The starting design is a 63-residue helical minibinder set against an HxlR family transcriptional regulator from Paenibacillus durus.

Target sequence: MKEMIILDSPTRIEECVASVNKVMFIFGGKWSLLVFGQLLNGPQRFNELRRNVGGISTKSLSDILRHFEENEIVSRVVYPTVPVSVEYSLTDKGRDLQSVLMEMGQWGGRWEN

Starting binder: SSEDIKEVLEKVKEALKANDYPKVSEILTEGVKELREKGVSDEDLERLIFKIFFLVIDNMLNN

In silico complex, binder last:
């Protein structure tokens, strides 16, 4: 019962390539991946993220968060406090990507790179 | 074949030394297409795709 019904679909390989290219586009650089990793711990304000990532410039963090928002990885949530507070959090799309990165981490550990 | 896969990986490693991620994308896309045309299995193509992604992530974290 297998199961072997879909293994040889050309569109699946093309979809895998497209997905990897999209992830490379989203995470174009060391800082993007580190910022994403911090947001896995929950919503954070800009300055909290900057401190927790460590070493990242204000401009780089701002650019990354805007890029993530444009790609629907992160949502920017405005709370009606005084003064107004803004938090960045992962969307459902962003959290779904977490599973991919965790599998990659386990895979990488097995291959000794 | 195994040697064709190695060739794609070496091109990716060279592009990563230059932090040329657009070039990595080109090599991945064209390389997978060419390997499939040569009869490389989907299983081996998937392994190659994941290996390239791991190399990209590792390079981003270290550069």
């Amino acid at each position: 019962m297998k199961e072997m019904i879909i293994l040889d679909s050309p569109t699946r390989i093309e979809e895998c390539v497209a997905s990897v290219n999209k992830v490379m586009f989203i995470f174009g650089g060391k800082w993007s991946l580190l910022v994403f990793g911090q947001l896995l711990n929950g919503p954070q304000r800009f300055n909290e993220l900057r401190r927790n990532v460590g070493g990242i410039s204000t401009k780089s963090l701002s650019d990354i968060l805007r890029h993530f928002e444009e790609n629907e990885i992160v949502s920017r949530v405005v709370y009606p406090t005084v003064p107004v507070s803004v938090e960045y959090s992962l969307t459902d799309k962003g959290r779904d990507l977490q599973s991919v990165l965790m599998e990659m981490g386990q895979w990488g550990g097995r291959w000794e790179n | 074949s195994s040697e064709d896969i190695k060739e794609v990986l070496e091109k990716v490693k060279e592009a990563l030394k230059a932090n040329d991620y657009p070039k990595v994308s080109e090599i991945l896309t064209e390389g997978v297409k060419e390997l499939r045309e040569k009869g490389v299995s989907d299983e081996d193509l998937e392994r190659l795709i994941f290996k390239i992604f791991f190399l990209v992530i590792d390079n981003m974290l270290n550069n």

The binder's second helix lays Val24, Leu28 and Val32 against target Val17, Val20 and Met24, while its Ser25 and Thr29 hydrogen-bond to target Asn21. The third helix runs from a salt bridge between binder Glu46 and target Arg12, past binder Phe53 on a hydrophobic patch, to binder Met60 at the target loop around Gly29. Every structure and outcome here is a computed prediction, presumably a reasonable guess but never a measurement.

## Round 1: position 50

Binder Phe50 only grazes target Trp107. Is p.Phe50Arg a neutral change for predicted binding?

Result: No, it is predicted to be beneficial and becomes the running best. Arg50 packs against target Trp107, Gly108 and Trp111, although binder Phe54 loses touch with Trp107. Arginine's long stem can lie along aromatic rings while its tip stays in water, which may suit this patch.

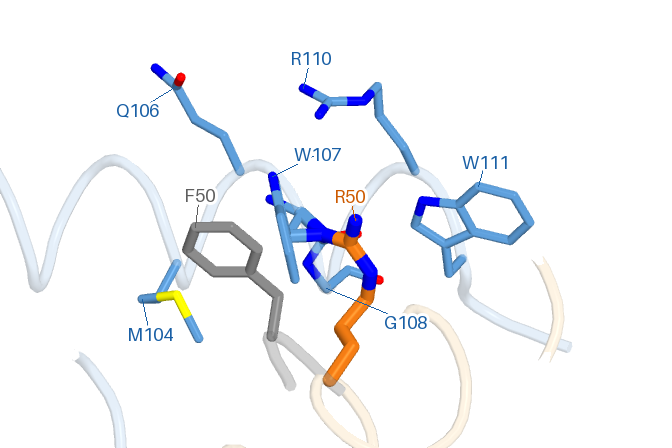
The p.Phe50Arg mutation near target Trp107, Gly108 and Trp111, with the old side chain gray, the new one orange and target residues blue. These views use one predicted model apiece and draw its polar contacts as dashes; only those that persist from model to model count as bonds in the text.

## Round 2: positions 53 and 57

Binder Phe53 rests on target Val20 and Met104, and binder Ile57 brushes target Val23. Is the variant with p.Phe53Pro and p.Ile57Met predicted to bind more strongly?

Result: No, predicted binding is far weaker, and the variant finds no reliable placement. Proline removes an aromatic ring and tends to break helices, making it the natural suspect, but the two mutations cannot be judged separately.

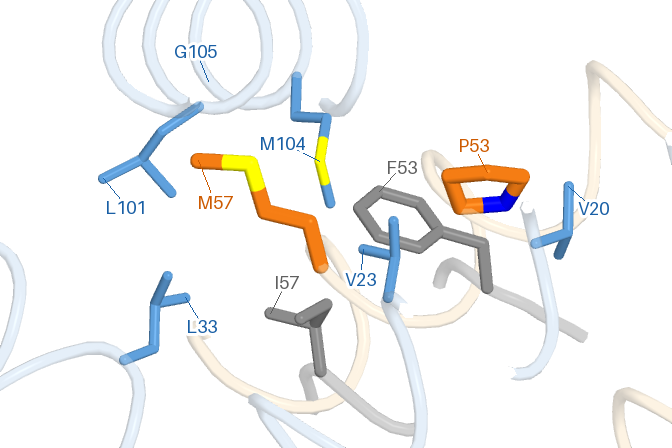
The p.Phe53Pro and p.Ile57Met mutations with target Val20, Val23, Leu33 and Met104.

## Round 3: positions 29 and 50

Binder Thr29 hydrogen-bonds to target Asn21, and binder Arg50 lies along target Trp107, Gly108 and Trp111. Would p.Thr29Met with p.Arg50Val disrupt binding?

Result: Yes, predicted binding is badly disrupted, with no dependable docking arrangement. Methionine lacks threonine's hydroxyl and valine lacks arginine's reach, so either or both could be responsible.

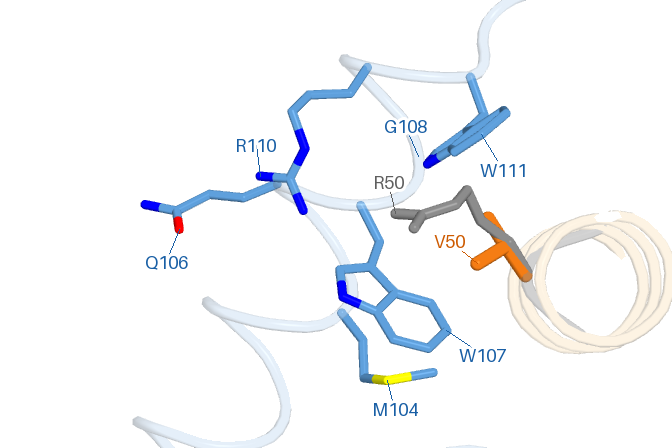
The p.Arg50Val mutation near target Trp107, Gly108 and Trp111, with the variant overlaid on the earlier design's pose.

## Round 4: positions 47 and 54

Binder Arg47 has no lasting contact with the target, and binder Phe54 sits on target Gly108. Is p.Arg47Gly with p.Phe54His neutral for binding?

Result: No, the predicted benefit is large, and both mutations join the running best. Gly47 just reaches target Trp107, and His54 packs on target Gly105. Binder Glu46 now meets target Cys16, while binder Arg50 packs on target Met104 and hydrogen-bonds to the backbone of target Glu103. Smaller side chains may let the helix seat more closely, though neither mutation can take the credit alone.

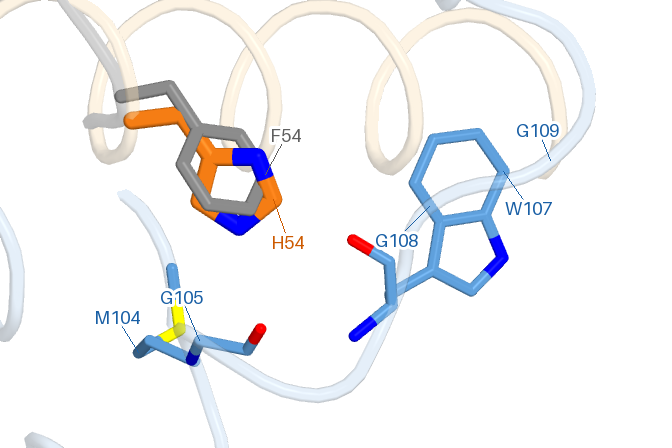
The p.Phe54His mutation beside target Gly105, Trp107 and Gly108.

## Round 5: position 53

Binder Phe53 now touches target Val20, Val23, Leu101, Met104 and Gly105. Is the p.Phe53Ile variant predicted to bind more strongly?

Result: No, it is predicted to bind far more weakly. Ile53 keeps target Val20 and Met104 and adds Trp107, but misses Val23, Leu101 and Gly105. Binder Arg50 also loses its backbone hydrogen bond. Hydrophobicity alone seems insufficient, and the pocket probably needs the length and flat shape of the ring.

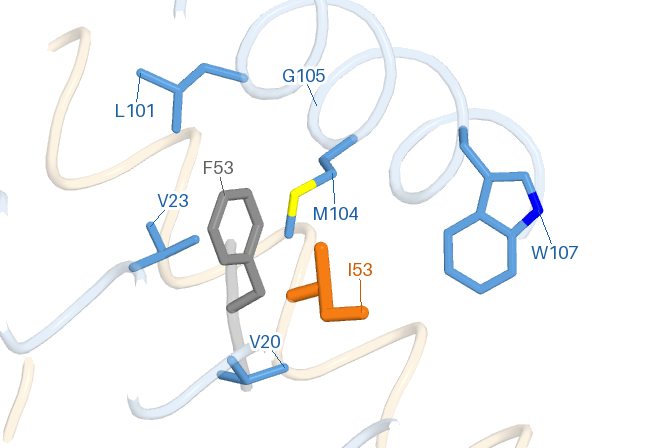
The p.Phe53Ile mutation among target Val20, Val23, Leu101 and Met104.

## Round 6: positions 9 and 46

Binder Leu9 makes no steady target contact, while binder Glu46 packs on target Cys16 and Arg12, forming a salt bridge with the latter. Would p.Leu9Phe with p.Glu46Lys disrupt binding?

Result: Yes, predicted binding weakens. Phe9 stays off the interface. Lys46 hydrogen-bonds to the backbone of target Ser9 and Thr11, but the salt bridge is gone, as is binder Arg50's hold on target Glu103 and Met104. Charge reversal is the likelier cause, although this pair cannot establish that.

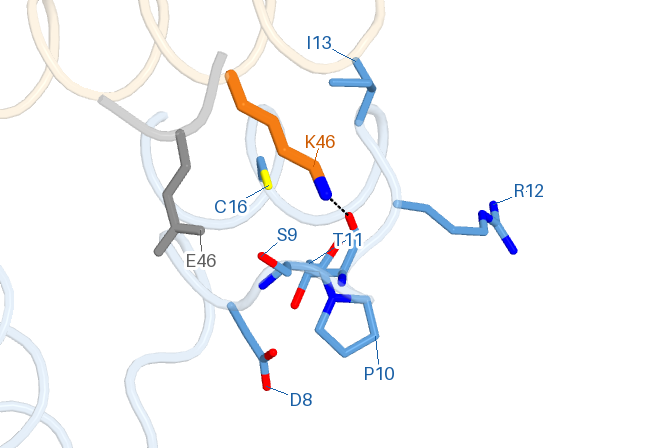
The p.Glu46Lys mutation near target Ser9, Thr11, Arg12 and Cys16.

## Round 7: position 47

Binder Gly47 makes only glancing contact with target Trp107. Is p.Gly47Ala neutral for binding?

Result: Yes, it is predicted to be about neutral, and the running best keeps glycine. Ala47 packs on target Trp111. There seems to be room for a methyl group here, but little reward for it.

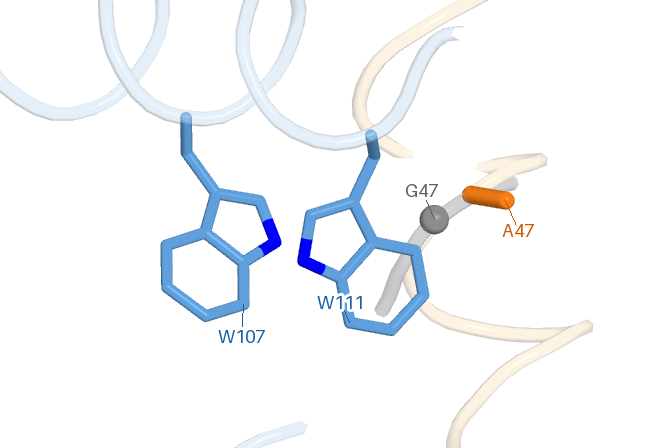
The p.Gly47Ala mutation beside target Trp107 and Trp111.

## Round 8: position 42

Binder Asp42 leans on target Ile13. Is the p.Asp42Trp variant predicted to bind more strongly?

Result: No, it appears weaker in the prediction. Trp42 spreads over target Ser9, Arg12 and Ile13, while binder Arg36 stops packing on Ile13 and binder Glu46 on Arg12. The bulky ring may crowd out its neighbors, and it also removes a negative charge near the target's arginine.

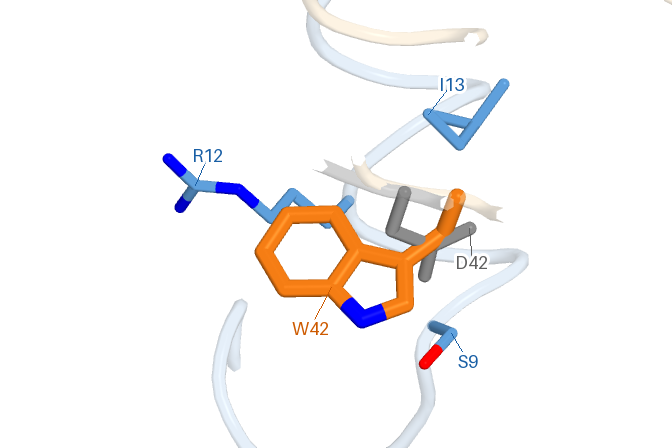
The p.Asp42Trp mutation with target Ser9, Arg12 and Ile13.

## Round 9: position 50

Binder Arg50 packs on target Met104 and Trp107 and hydrogen-bonds to the Glu103 backbone, but sits near the like charge of target Arg12. Would p.Arg50Val alone disrupt binding?

Result: Yes, predicted binding drops. Val50 touches target Trp107 and Trp111 but no longer reaches Glu103 or Met104. Relief from the repulsion apparently does not make up for a short side chain that cannot hydrogen-bond.

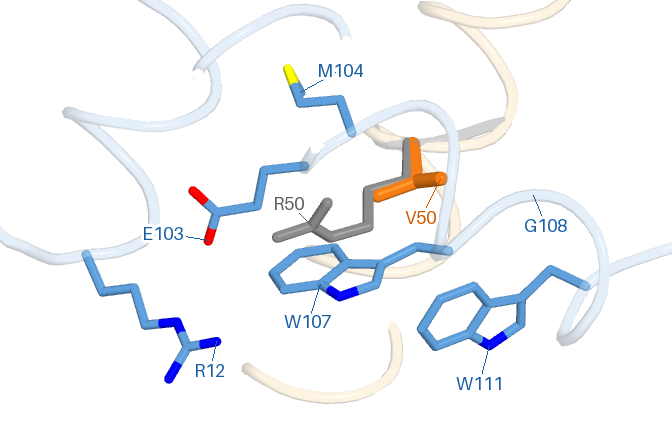
The p.Arg50Val mutation with target Arg12, Glu103, Met104, Trp107 and Trp111.

## Round 10: positions 42 and 46

Binder Asp42 touches target Ile13, and binder Glu46 holds target Arg12 and Cys16. Is p.Asp42Glu with p.Glu46Thr neutral for binding?

Result: No, it is predicted to be detrimental. Glu42 keeps the Ile13 contact, but Thr46 only skims target Arg12, Ile13 and Trp107. Binder Arg50 again lets go of target Glu103 and Met104. The lost salt bridge is a plausible cause, though the change at position 42 could contribute.

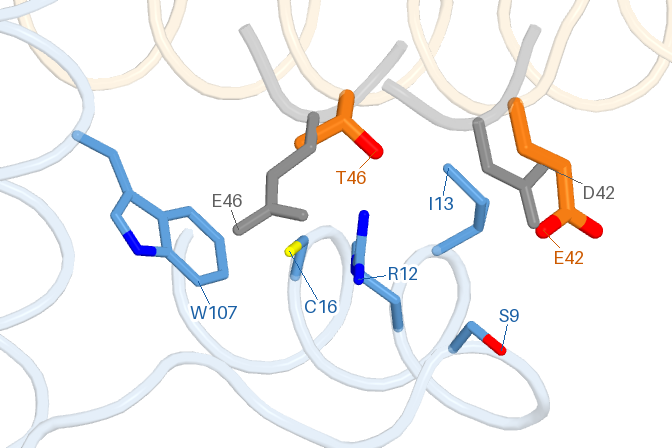
The p.Asp42Glu and p.Glu46Thr mutations near target Arg12, Ile13 and Cys16.

## Round 11: position 9

Binder Leu9, in the first helix, has no regular partner on the target. Is the p.Leu9Ile variant predicted to bind more strongly?

Result: No, predicted binding is comparable, and leucine stays. Ile9 makes no steady contact either, so this conservative swap probably goes unnoticed at the interface.

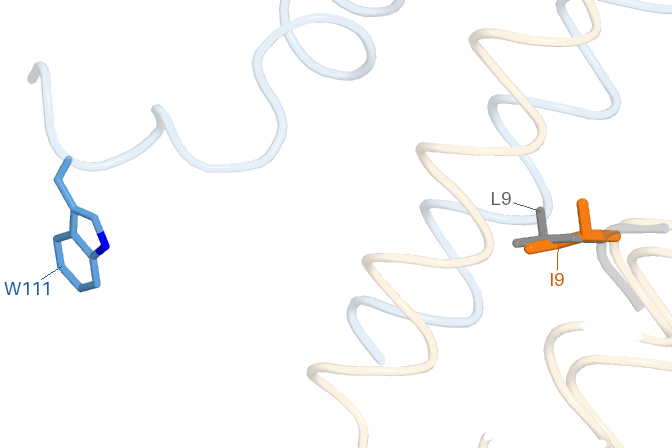
The p.Leu9Ile mutation, shown with target Trp111.

## Round 12: position 60

Binder Met60 packs on target Phe27, Gly29 and Leu33, and its backbone hydrogen-bonds to that of target Lys30. Would p.Met60Asn disrupt binding?

Result: Yes, binding is predicted to suffer. Asn60 hydrogen-bonds to the backbone of target Phe27 and Gly29, but loses the packing and the Lys30 link. The new polar bonds seem a poor trade for methionine's flexible, hydrophobic fit.

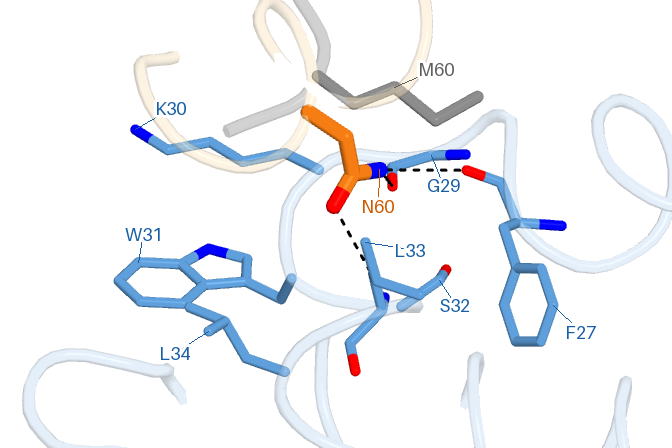
The p.Met60Asn mutation beside target Phe27, Gly29, Lys30 and Leu33.

## Round 13: position 50

Binder Arg50 still engages target Met104, Trp107 and the Glu103 backbone. Is p.Arg50His neutral for binding?

Result: Yes, the prediction is about the same, and arginine stays. His50 packs on target Trp107 and Gly108 and hydrogen-bonds to the Gly108 backbone, without the repulsion from target Arg12. Set beside valine, this suggests that the position rewards packing on Trp107 combined with a backbone hydrogen bond, whichever residue supplies them.

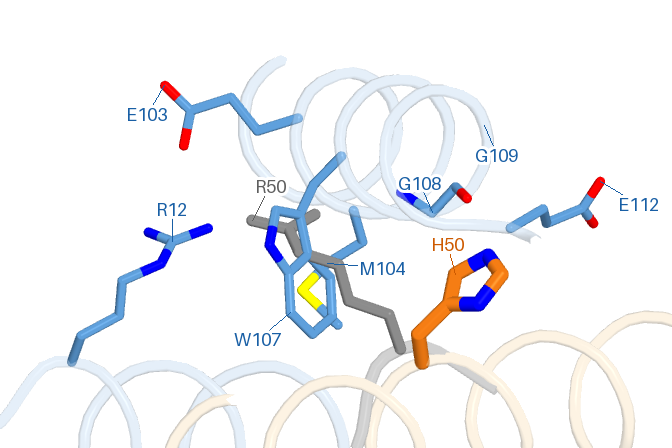
The p.Arg50His mutation with target Glu103, Met104, Trp107 and Gly108.

## Round 14: position 21

Binder Tyr21 rests on target Met24. Is the p.Tyr21Lys variant predicted to bind more strongly?

Result: Yes, predicted binding is stronger, and this becomes the running best. Lys21 keeps the packing and hydrogen-bonds to the backbone of target Met24 and Phe27. Binder Met60 gains target Val23, while binder Thr29 loses its bond to target Asn21. Lysine's positive tip probably suits the carbonyl oxygens exposed where the target helix gives way to a loop.

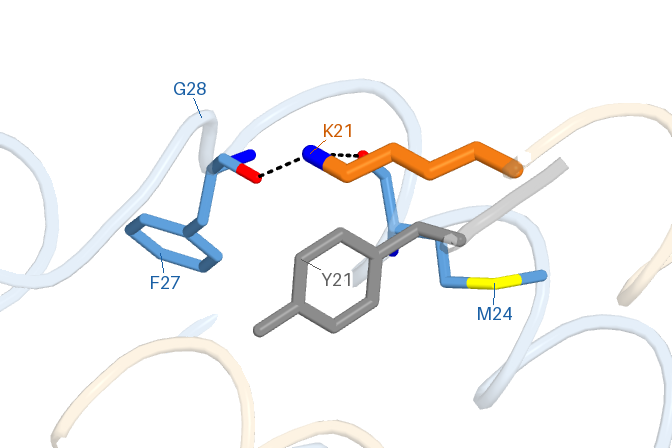
The p.Tyr21Lys mutation near target Met24, Phe27 and Gly28.

## Round 15: position 46

Binder Glu46 retains its salt bridge with target Arg12 and its packing on target Cys16. Would p.Glu46Arg disrupt binding?

Result: Yes, predicted binding weakens. Arg46 turns to target Pro10 and the backbone of Ser9 and Thr11, and binder Arg50 loses its hydrogen bond and salt bridge to target Glu103. This single mutation supports what the lysine and threonine variants suggested: the glutamate probably both holds target Arg12 and lets binder Arg50 sit near that like charge.

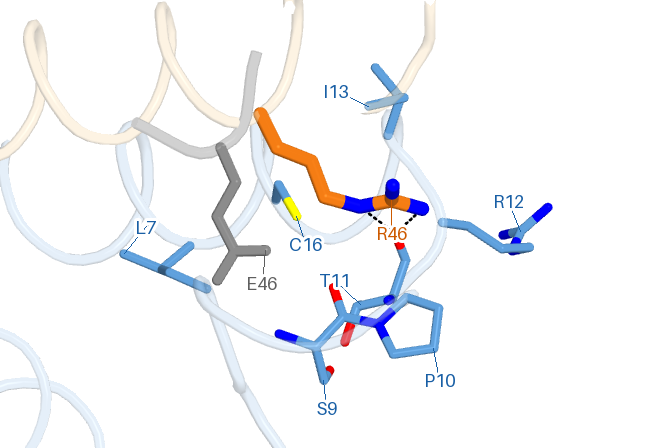
The p.Glu46Arg mutation near target Ser9, Pro10, Thr11 and Arg12.

## Round 16: position 49

Binder Ile49 packs on target Ile13, Cys16 and Val17. Is p.Ile49Val neutral for binding?

Result: Yes, it is predicted to make little difference, and isoleucine stays. Val49 keeps target Cys16 and Val17. Target Ile13 loses contact with this position and with binder Arg36 and Asp42, but gains binder Glu46, which may partly compensate.

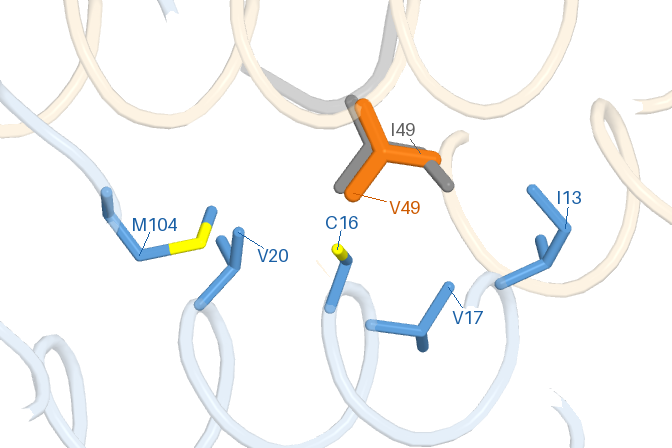
The p.Ile49Val mutation against target Ile13, Cys16 and Val17.

## What the predictions favor

The best design overall comes from round 14 and carries p.Tyr21Lys, p.Arg47Gly, p.Phe50Arg and p.Phe54His. It is predicted to bind far better than the start, with a confidently modelled interface.

Final binder: SSEDIKEVLEKVKEALKANDKPKVSEILTEGVKELREKGVSDEDLEGLIRKIFHLVIDNMLNN

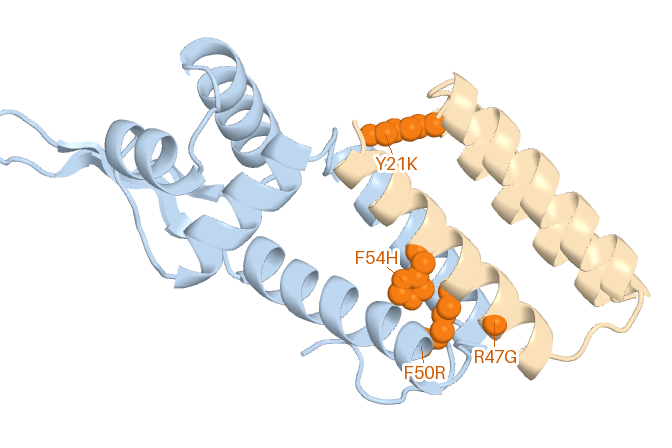
The whole final complex, with the target pale blue, the binder pale orange and side chains that differ from the start as orange spheres.

The predictions favor a hydrophobic center, with binder Phe53 filling the pocket of target Val20, Val23, Leu101 and Met104, and binder Met60 lying against target Phe27, Gly29 and Leu33. Binder position 49 accepts isoleucine or valine.

Around that center, they favor well-placed polar groups: binder Glu46 facing target Arg12, Lys21 reaching the backbone of target Met24 and Phe27, and arginine or histidine at binder position 50 to pack on target Trp107 and hydrogen-bond to nearby backbone. Glycine or alanine serves at binder position 47 alongside His54, though the separate contributions of those positions are unknown.

They argue against giving the binder isoleucine in place of the ring at 53, a positive charge at 46, valine at 50, tryptophan at 42 or asparagine at 60. Several of these make new contacts, but at the expense of ones that appear to matter more.